Side-chain replacements in a minibinder against dTDP-4-dehydrorhamnose 3,5-epimerase

The starting design was a 93-residue minibinder with three helices and one strand, which paired edge to edge with a strand of dTDP-4-dehydrorhamnose 3,5-epimerase. All structures and binding effects described here were predicted by computation, and none was measured.

Target sequence: MIDGVVLKVLTVHADDRGLLMEVIRDDEPVFKSVKQTTFTIALPGVIKAFHWHKRQWDVWFFSSGMAQVVLYDLREGSPTSGRTEVFYMGERRPAVLAIPPGVAHGYRVLGSAPATLLYHTTEHYDPADPDEERIAFDDPRIGFDWRTKNG

Starting design: LSEKNKALFAKLRELMKEARALNKKVEETDNDPKVLKAYFLKLADVLAVVMKIVMGDEALKAQFEKDFGGGDGDFGVKFEFLLPNDVDSDGRH

The two are predicted to dock like this:
């Protein structure tokens, strides 16, 4: 696993509200402070990648639909520098993912249903000085092939 | 929109106001555990309504995008809509 990344696979409960209540507890390794919450609705076929932050942690939970999540460790001093990791998250595999600063992140919506992402960040979005760096989704350094493999 | 669907959007707007107020309290109290729990419970209420809308018909989805699709605005709680093949605010191509 990329150094500092935390994945919490969730236990599915019979109550939808019970599921969200167990997503993050403040005493868990996946817990980070919350300054902003964003609800993202991404339609089928969306790729949103790649982003990274200098100071900000992201904590991601996909509540509906499915997504292929891709991380890449940009940190030169990291023991996992240059590593790519792929997670499949959403209603069929509920999980919470905490993403440290310096780790590039993105996702692709799978299947024919929209994906709903609920995520917390440890910084407010400041449009005058956003802590958001971008790398093209097809950048050769990361080298990730987003195309669906049929067969 | 039907009267049921209009009520759903009105409920969402009310829940968002409450969620934003709780988000402000989370920051003001430096993530006090009781305030944070109240905030997460309110987010669960918001999510339940959002999921009903997202799983609804195309007219309902289109209205949701129109009413909540901006991404900018109120402190601490935001919505985003992402369409296939669009360049979003993140510069994806």
């Amino acid at each position: 696993m990329i150094d500092g990344v935390v994945l919490k696979v969730l236990t599915v409960h019979a109550d939808d509200r019970g599921l969200l209540m167990e997503v993050i507890r403040d005493d868990e390794p996946v817990f980070k402070s919350v300054k902003q919450t964003t609800f993202t609705i991404a339609l089928p076929g969306v790729i949103k990648a790649f982003h990274w932050h200098k100071r900000q942690w992201d904590v991601w939970f996909f509540s509906s639909g499915m997504a292929q999540v891709v991380l890449y460790d940009l940190r030169e001093g990291s023991p996992t520098s240059g590593r790519t990791e792929v997670f499949y998250m959403g209603e069929r595999r509920p999980a919470v993912l905490a993403i440290p600063p310096g780790v590039a992140h993105g996702y692709r919506v799978l299947g024919s249903a929209p994906a709903t992402l609920l995520y917390h960040t440890t910084e407010h979005y400041d449009p005058a000085d956003p802590d958001e760096e971008r790398i093209a989704f097809d950048d050769p350094r990361i080298g990730f092939d987003w195309r669906t493999k049929n067969g | 929109l039907s009267e049921k669907n209009k009520a759903l959007f009105a409920k969402l707007r009310e829940l968002m106001k409450e969620a934003r107020a709780l988000n402000k309290k989370v920051e003001e109290t430096d993530n006090d555990p009781k305030v944070l729990k109240a905030y997460f419970l309110k987010l669960a209420d918001v999510l339940a309504v959002v999921m009903k809308i997202v799983m609804g018909d195309e007219a309902l989805k289109a209205q949701f995008e129109k009413d909540f699709g901006g991404g900018d605005g109120d402190f601490g709680v935001k919505f985003e809509f992402l369409l296939p093949n669009d360049v979003d605010s993140d510069g994806r191509h």

Binder residues 76 to 82 formed backbone hydrogen bonds with target Thr37, Phe39, Ile41 and Leu43. Helix 2 covered the adjoining sheet surface, and the binder's tail reached target His51 and Arg134. Each mutant was made from and compared with the template, meaning the best design up to that point. Residues below belong to the binder unless assigned to the target.

(1) His93Met, at the C-terminus, ranked level with the template and was not kept. The histidine had only grazed target Phe137, and methionine found no lasting partner, so little was lost or gained.

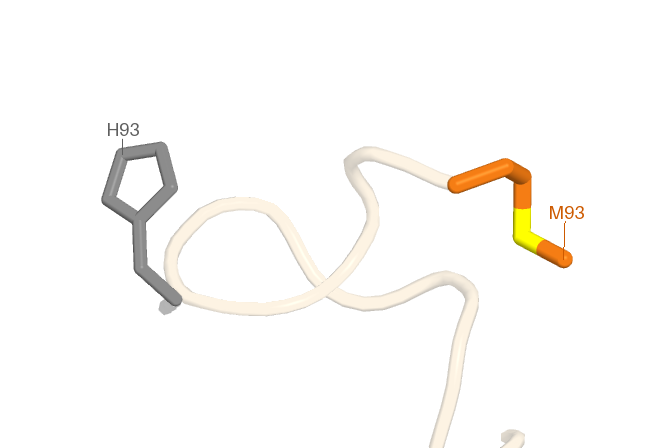
His93Met, with the old side chain gray and the new one orange; target residues, blue in close-ups, are too distant to appear here. Throughout, dashed lines are the polar contacts of just the one model drawn; the text counts only contacts that most of the models share.

(2) Tyr39Ala with Leu41Lys, both in helix 2, ranked lower. Tyr39 had hydrogen-bonded to target Thr37, and Leu41 had rested against target Met21. Alanine lacks the hydroxyl, while lysine brings charge to a nonpolar contact. The mutant could not be placed reliably on the target, and either replacement may have been responsible.

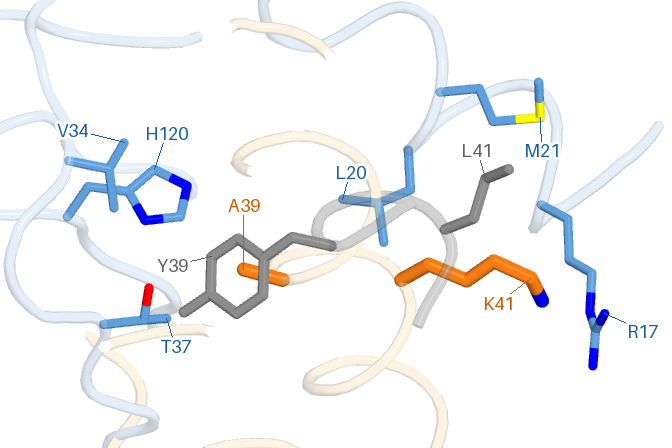
Tyr39Ala and Leu41Lys, overlaid on the template's pose near target Arg17, Met21, Val34 and Thr37.

(3) Asp90Asn, in the tail, left the ranking essentially unchanged and was not adopted. The aspartate had formed a salt bridge with target Arg134 and a hydrogen bond with target His51, whereas the neutral amide held no steady contact. These tail interactions therefore appeared to contribute little.

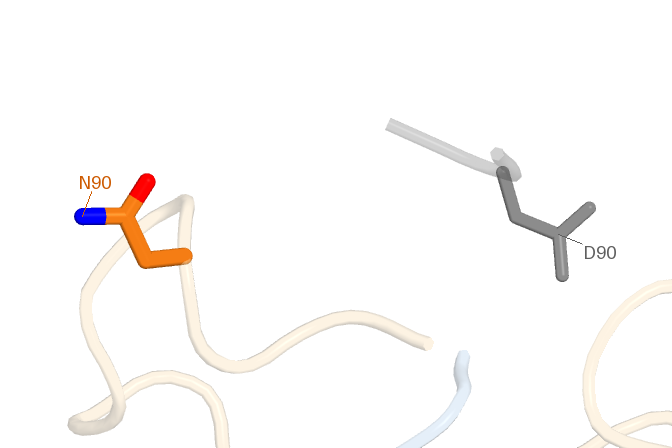
Asp90Asn, with no target residue near enough to be drawn.

(4) His93Phe scored about the same as the template, which was retained. The terminal residue exchanged its glancing contact with target Phe137 for packing against target Lys48, and Phe40 gained a contact with target Ile24. Extra packing at a probably mobile chain end brought no evident benefit.

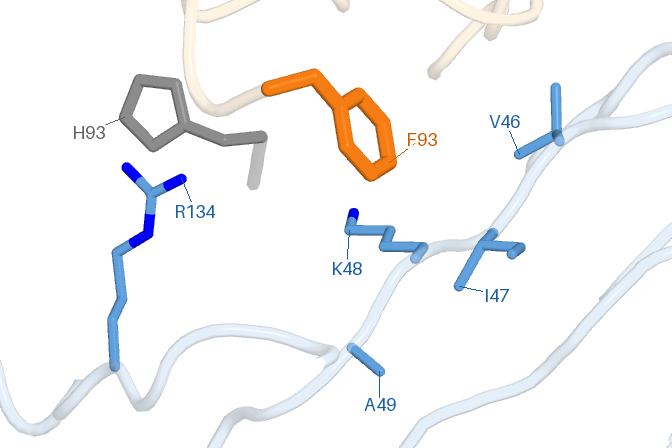
His93Phe with target Val46, Ile47, Lys48 and Arg134.

(5) Leu43Asp, in helix 2, was predicted to destabilize the complex. The leucine had packed against target Thr37 and Phe39, and no dependable binding mode emerged without it. A carboxylate is costly to remove from water, which probably made it a poor match for this largely nonpolar site.

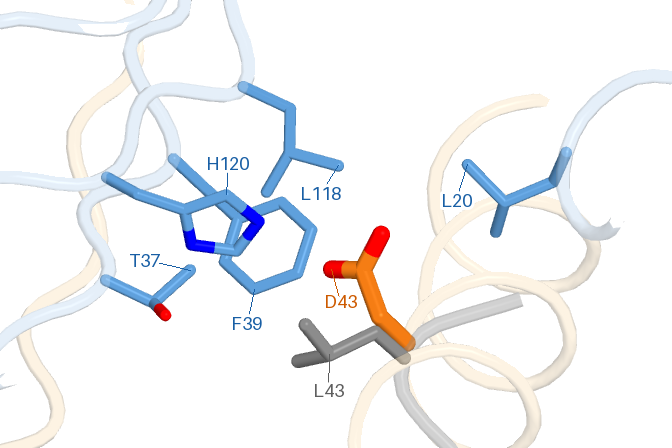
Leu43Asp, overlaid on the template's pose among target Leu20, Thr37, Phe39 and Leu118.

(6) The strand mutant carrying Phe79His and Glu80Lys scored below the template. Phe79 had lain against target Phe39, while the Glu80 side chain had hydrogen-bonded to target Thr40 and paired with target Lys48. The mutant's position was uncertain. A more polar ring, a positive charge facing the target lysine, or both could explain the decline.

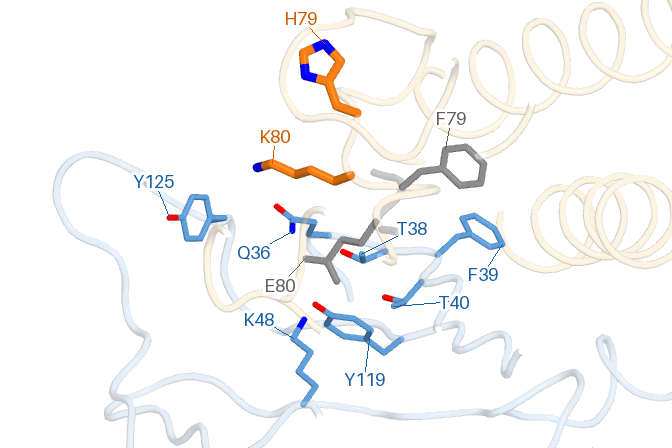
Phe79His and Glu80Lys, overlaid on the template's pose beside target Thr38, Phe39, Thr40 and Lys48.

(7) Asn23Asp in helix 1, combined with Phe79Glu in the strand, ranked worse. Asn23 had only brushed target residues Val34 to Thr37, whereas Phe79 had covered target Phe39. Exchanging that aromatic contact for a charge was a plausible cause, but the mutant had no well-defined pose and the two effects were not separated.

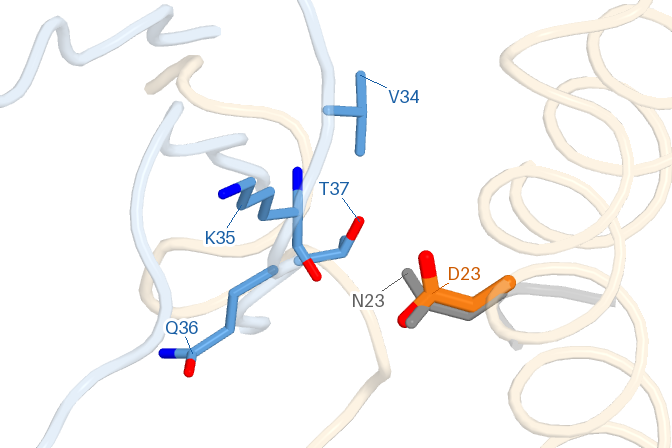
Asn23Asp, overlaid on the template's pose beside target Val34, Lys35, Gln36 and Thr37.

(8) Asn23Thr together with Val77Tyr was computed to be unfavorable. Val77, on the strand, had fitted against target Phe39, where a much larger tyrosine may have lacked room. At the lightly engaged position 23, the β-branched threonine may also have suited the helix poorly. No reliable complex was obtained to distinguish these explanations.

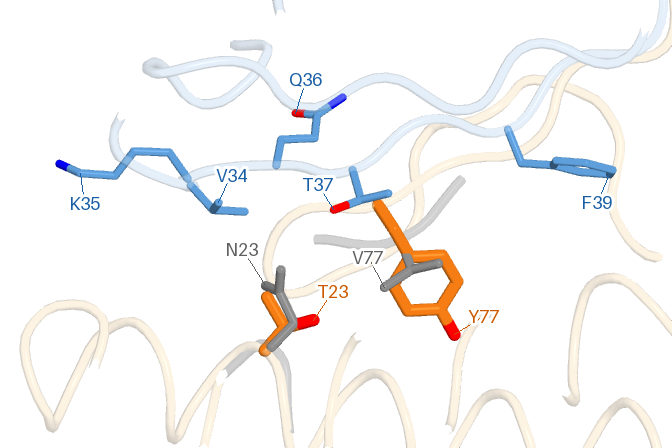
Asn23Thr and Val77Tyr with target Val34 to Thr37 and Phe39.

(9) Tyr39His with Glu80Trp ranked lower. Histidine is shorter than tyrosine and may not have reached from helix 2 to target Thr37. On the strand, tryptophan added bulk and removed the charge that had paired with target Lys48. The mutant's placement was doubtful, and neither replacement could be singled out.

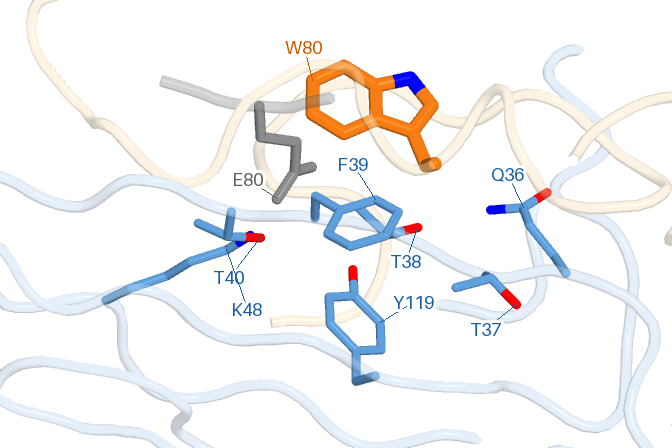
Glu80Trp, overlaid on the template's pose near target Thr38, Thr40, Lys48 and Tyr119.

(10) Val54Phe, in the loop after helix 2, and Phe64Ile, in helix 3, together scored below the template. Both original residues had touched target Ile41, and Val54 had also met target Pro114. Although both positions stayed hydrophobic, the mutant had no convincing pose, suggesting that side-chain shape mattered here as well.

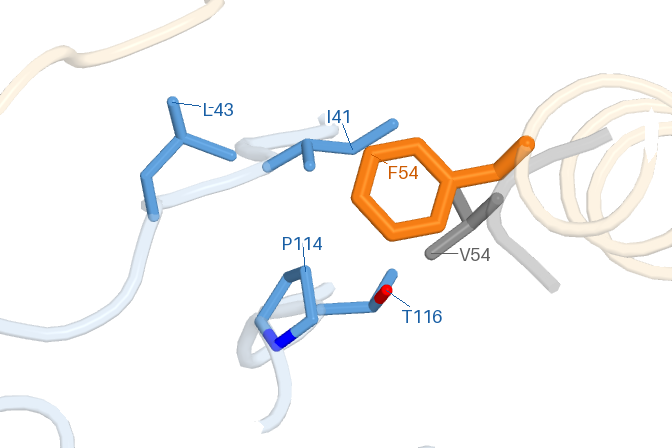
Val54Phe with target Ile41, Leu43, Pro114 and Thr116.

(11) Glu27Arg in helix 1, with Gly73Pro in the loop before the strand, ranked higher and became the template. Glu27 had hydrogen-bonded to target His124; the arginine lay against target Lys35 instead. Position 73, previously without a steady partner, now made a backbone hydrogen bond to target His124. Elsewhere, Pro84 lost its packing against target Gly45, as did Asp90 against target Arg134. The long arginine chain, a stiffer loop, or both may have supplied the gain.

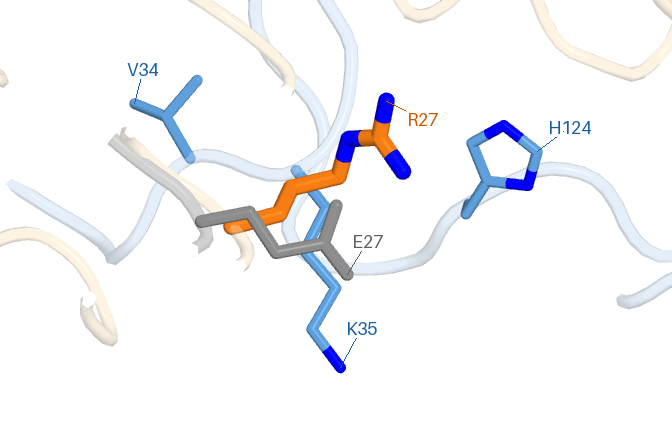
Glu27Arg with target Val34, Lys35 and His124.

(12) Phe81Val, in the strand, ranked far worse than the new template. The phenyl ring had spanned target Ile41 and Leu43, and with valine the binder could not be positioned with confidence. Since valine generally suits strands, the likelier cause was the loss of a large hydrophobic surface.

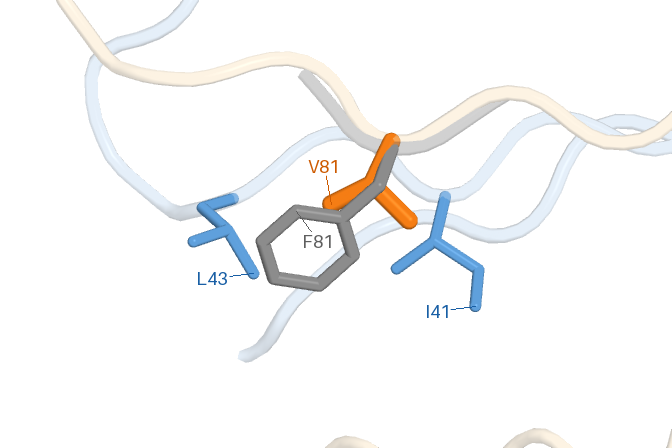
Phe81Val with target Ile41 and Leu43.

(13) Asp57Pro, early in helix 3, was predicted to stabilize the complex and was carried forward. Neither residue held a steady contact with the target, although Leu41 now reached target Arg17 and Pro84 regained target Gly45. Direct contacts at position 57 did not explain the result. Proline often fits the first turn of a helix and may have steadied the binder's backbone.

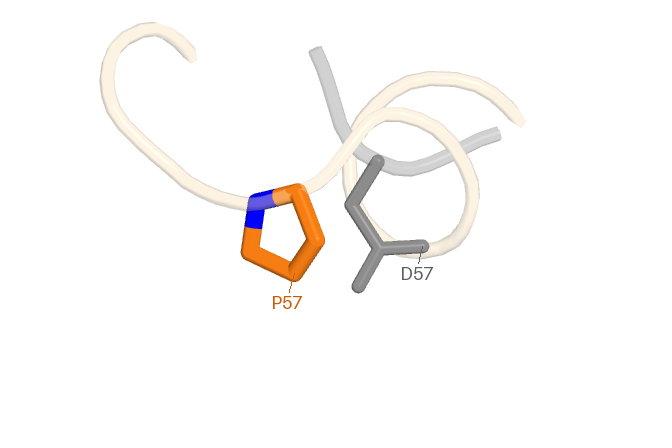
Asp57Pro, with no target residue within drawing distance.

(14) Met51Glu, in helix 2, scored above the template and replaced it. Methionine had packed against target Ser64, whereas glutamate sat near the like charge of target Asp16, normally a drawback. New contacts joined Arg27 to target His124, Leu43 to target Leu118, and Pro57 to target Leu43, while Val54 left target Ile41 and Pro84 left target Gly45. The local chemistry did not account for the gain, which may have reflected a shift in how the binder sat.

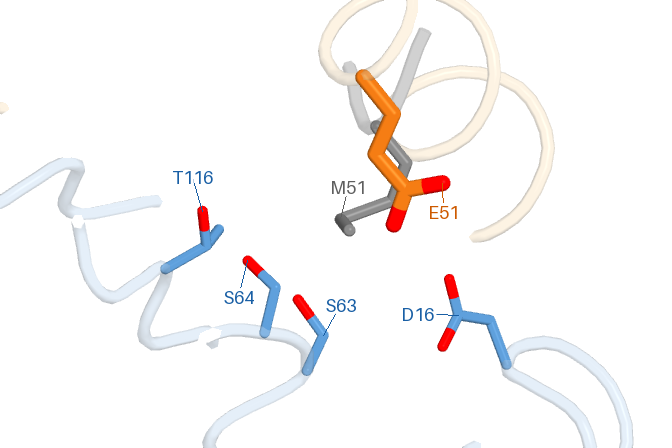
Met51Glu with target Asp16, Ser63, Ser64 and Thr116.

(15) The helix 2 pair Phe40Asn and Leu43Ser ranked far lower. Phe40 had nestled among target Val23, Ile24, Val34 and His120, and Leu43 against target Thr37, Phe39 and Leu118. Smaller polar side chains probably could not fill this broad, mostly hydrophobic patch, and no trustworthy pose remained. The share due to each replacement was unresolved.

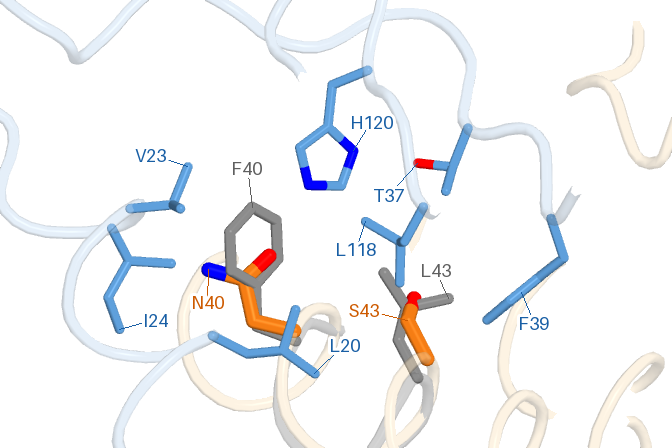
Phe40Asn and Leu43Ser, overlaid on the template's pose among target Val23, Ile24, Phe39, Leu118 and His120.

(16) Leu82Val, at the end of the strand, was computed to be roughly neutral and was not kept. Valine preserved the backbone hydrogen bonds to target Ile41 and Leu43 and the packing against target Ala42, Val46 and Lys48, but no longer reached target Thr40. Ala44 gained a contact with target Leu20, and Asp90 lost its salt bridge to target Arg134. The shorter side chain apparently did most of the same work.

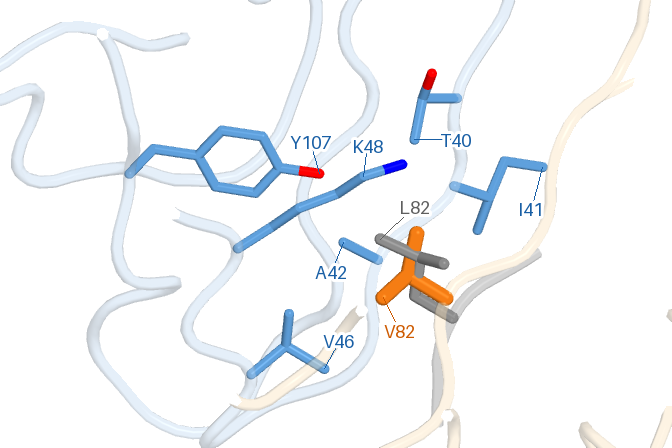
Leu82Val with target Thr40, Ile41, Ala42, Val46 and Lys48.

(17) Leu41Ala, in helix 2, ranked better and was retained. Leucine had leaned on target Arg17 and Met21, whereas alanine made no persistent contact. Pro84 traded target Leu43 for target Gly45, and Asp90 stopped packing against target Arg134. These contacts offered no clear explanation, but the small, helix-favoring alanine may have let helix 2 settle more comfortably.

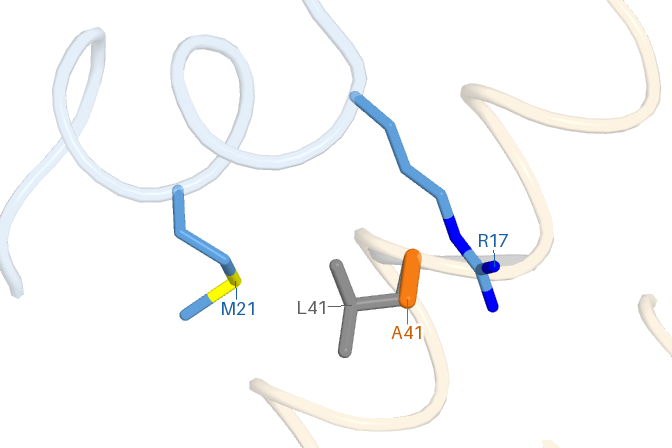
Leu41Ala with target Arg17 and Met21.

The best design of the series was mutant 17, which carried Glu27Arg, Leu41Ala, Met51Glu, Asp57Pro and Gly73Pro. It ranked far above the starting design, and its interface was predicted with confidence.

Final design: LSEKNKALFAKLRELMKEARALNKKVRETDNDPKVLKAYFAKLADVLAVVEKIVMGPEALKAQFEKDFGGGDPDFGVKFEFLLPNDVDSDGRH

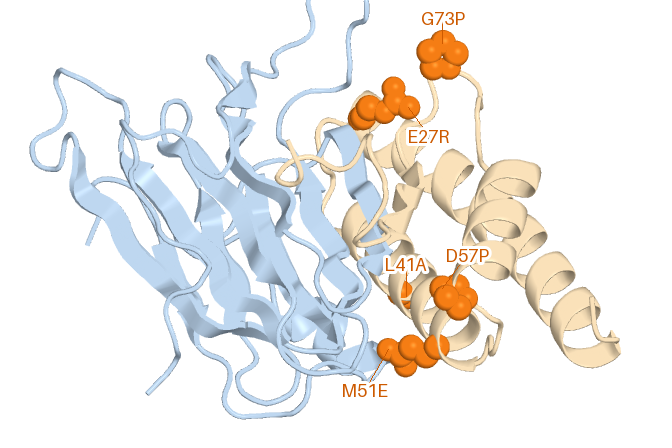
The whole final complex, with the target pale blue, the binder pale orange and the side chains that differ from the start as orange spheres.

Overall, the predictions favored a binder that paired its strand with target residues 37 to 43 and covered the neighboring sheet with hydrophobic side chains. Single replacements gave the clearest support for a large aromatic residue at binder position 81, over target Ile41 and Leu43, and a nonpolar residue at position 43, over target Thr37 and Phe39. Paired replacements supported, less directly, keeping Phe40, Val54, Phe64, Val77 and Phe79, together with the polar links from Tyr39 to target Thr37 and from Glu80 to target Thr40 and Lys48.

Around that core, the predictions favored alanine at 41, glutamate at 51, proline at 57, and arginine at 27 together with proline at 73. Several of these gains came without a new favorable contact at the replaced position. Leucine and valine served about equally at 82, and the tail positions 90 and 93 were indifferent to the replacements tried. The changes to avoid, by these predictions, were placing charged or small polar residues in the hydrophobic center and shrinking Phe81, and possibly also crowding positions 54 and 77 or giving up the negative charge at 80.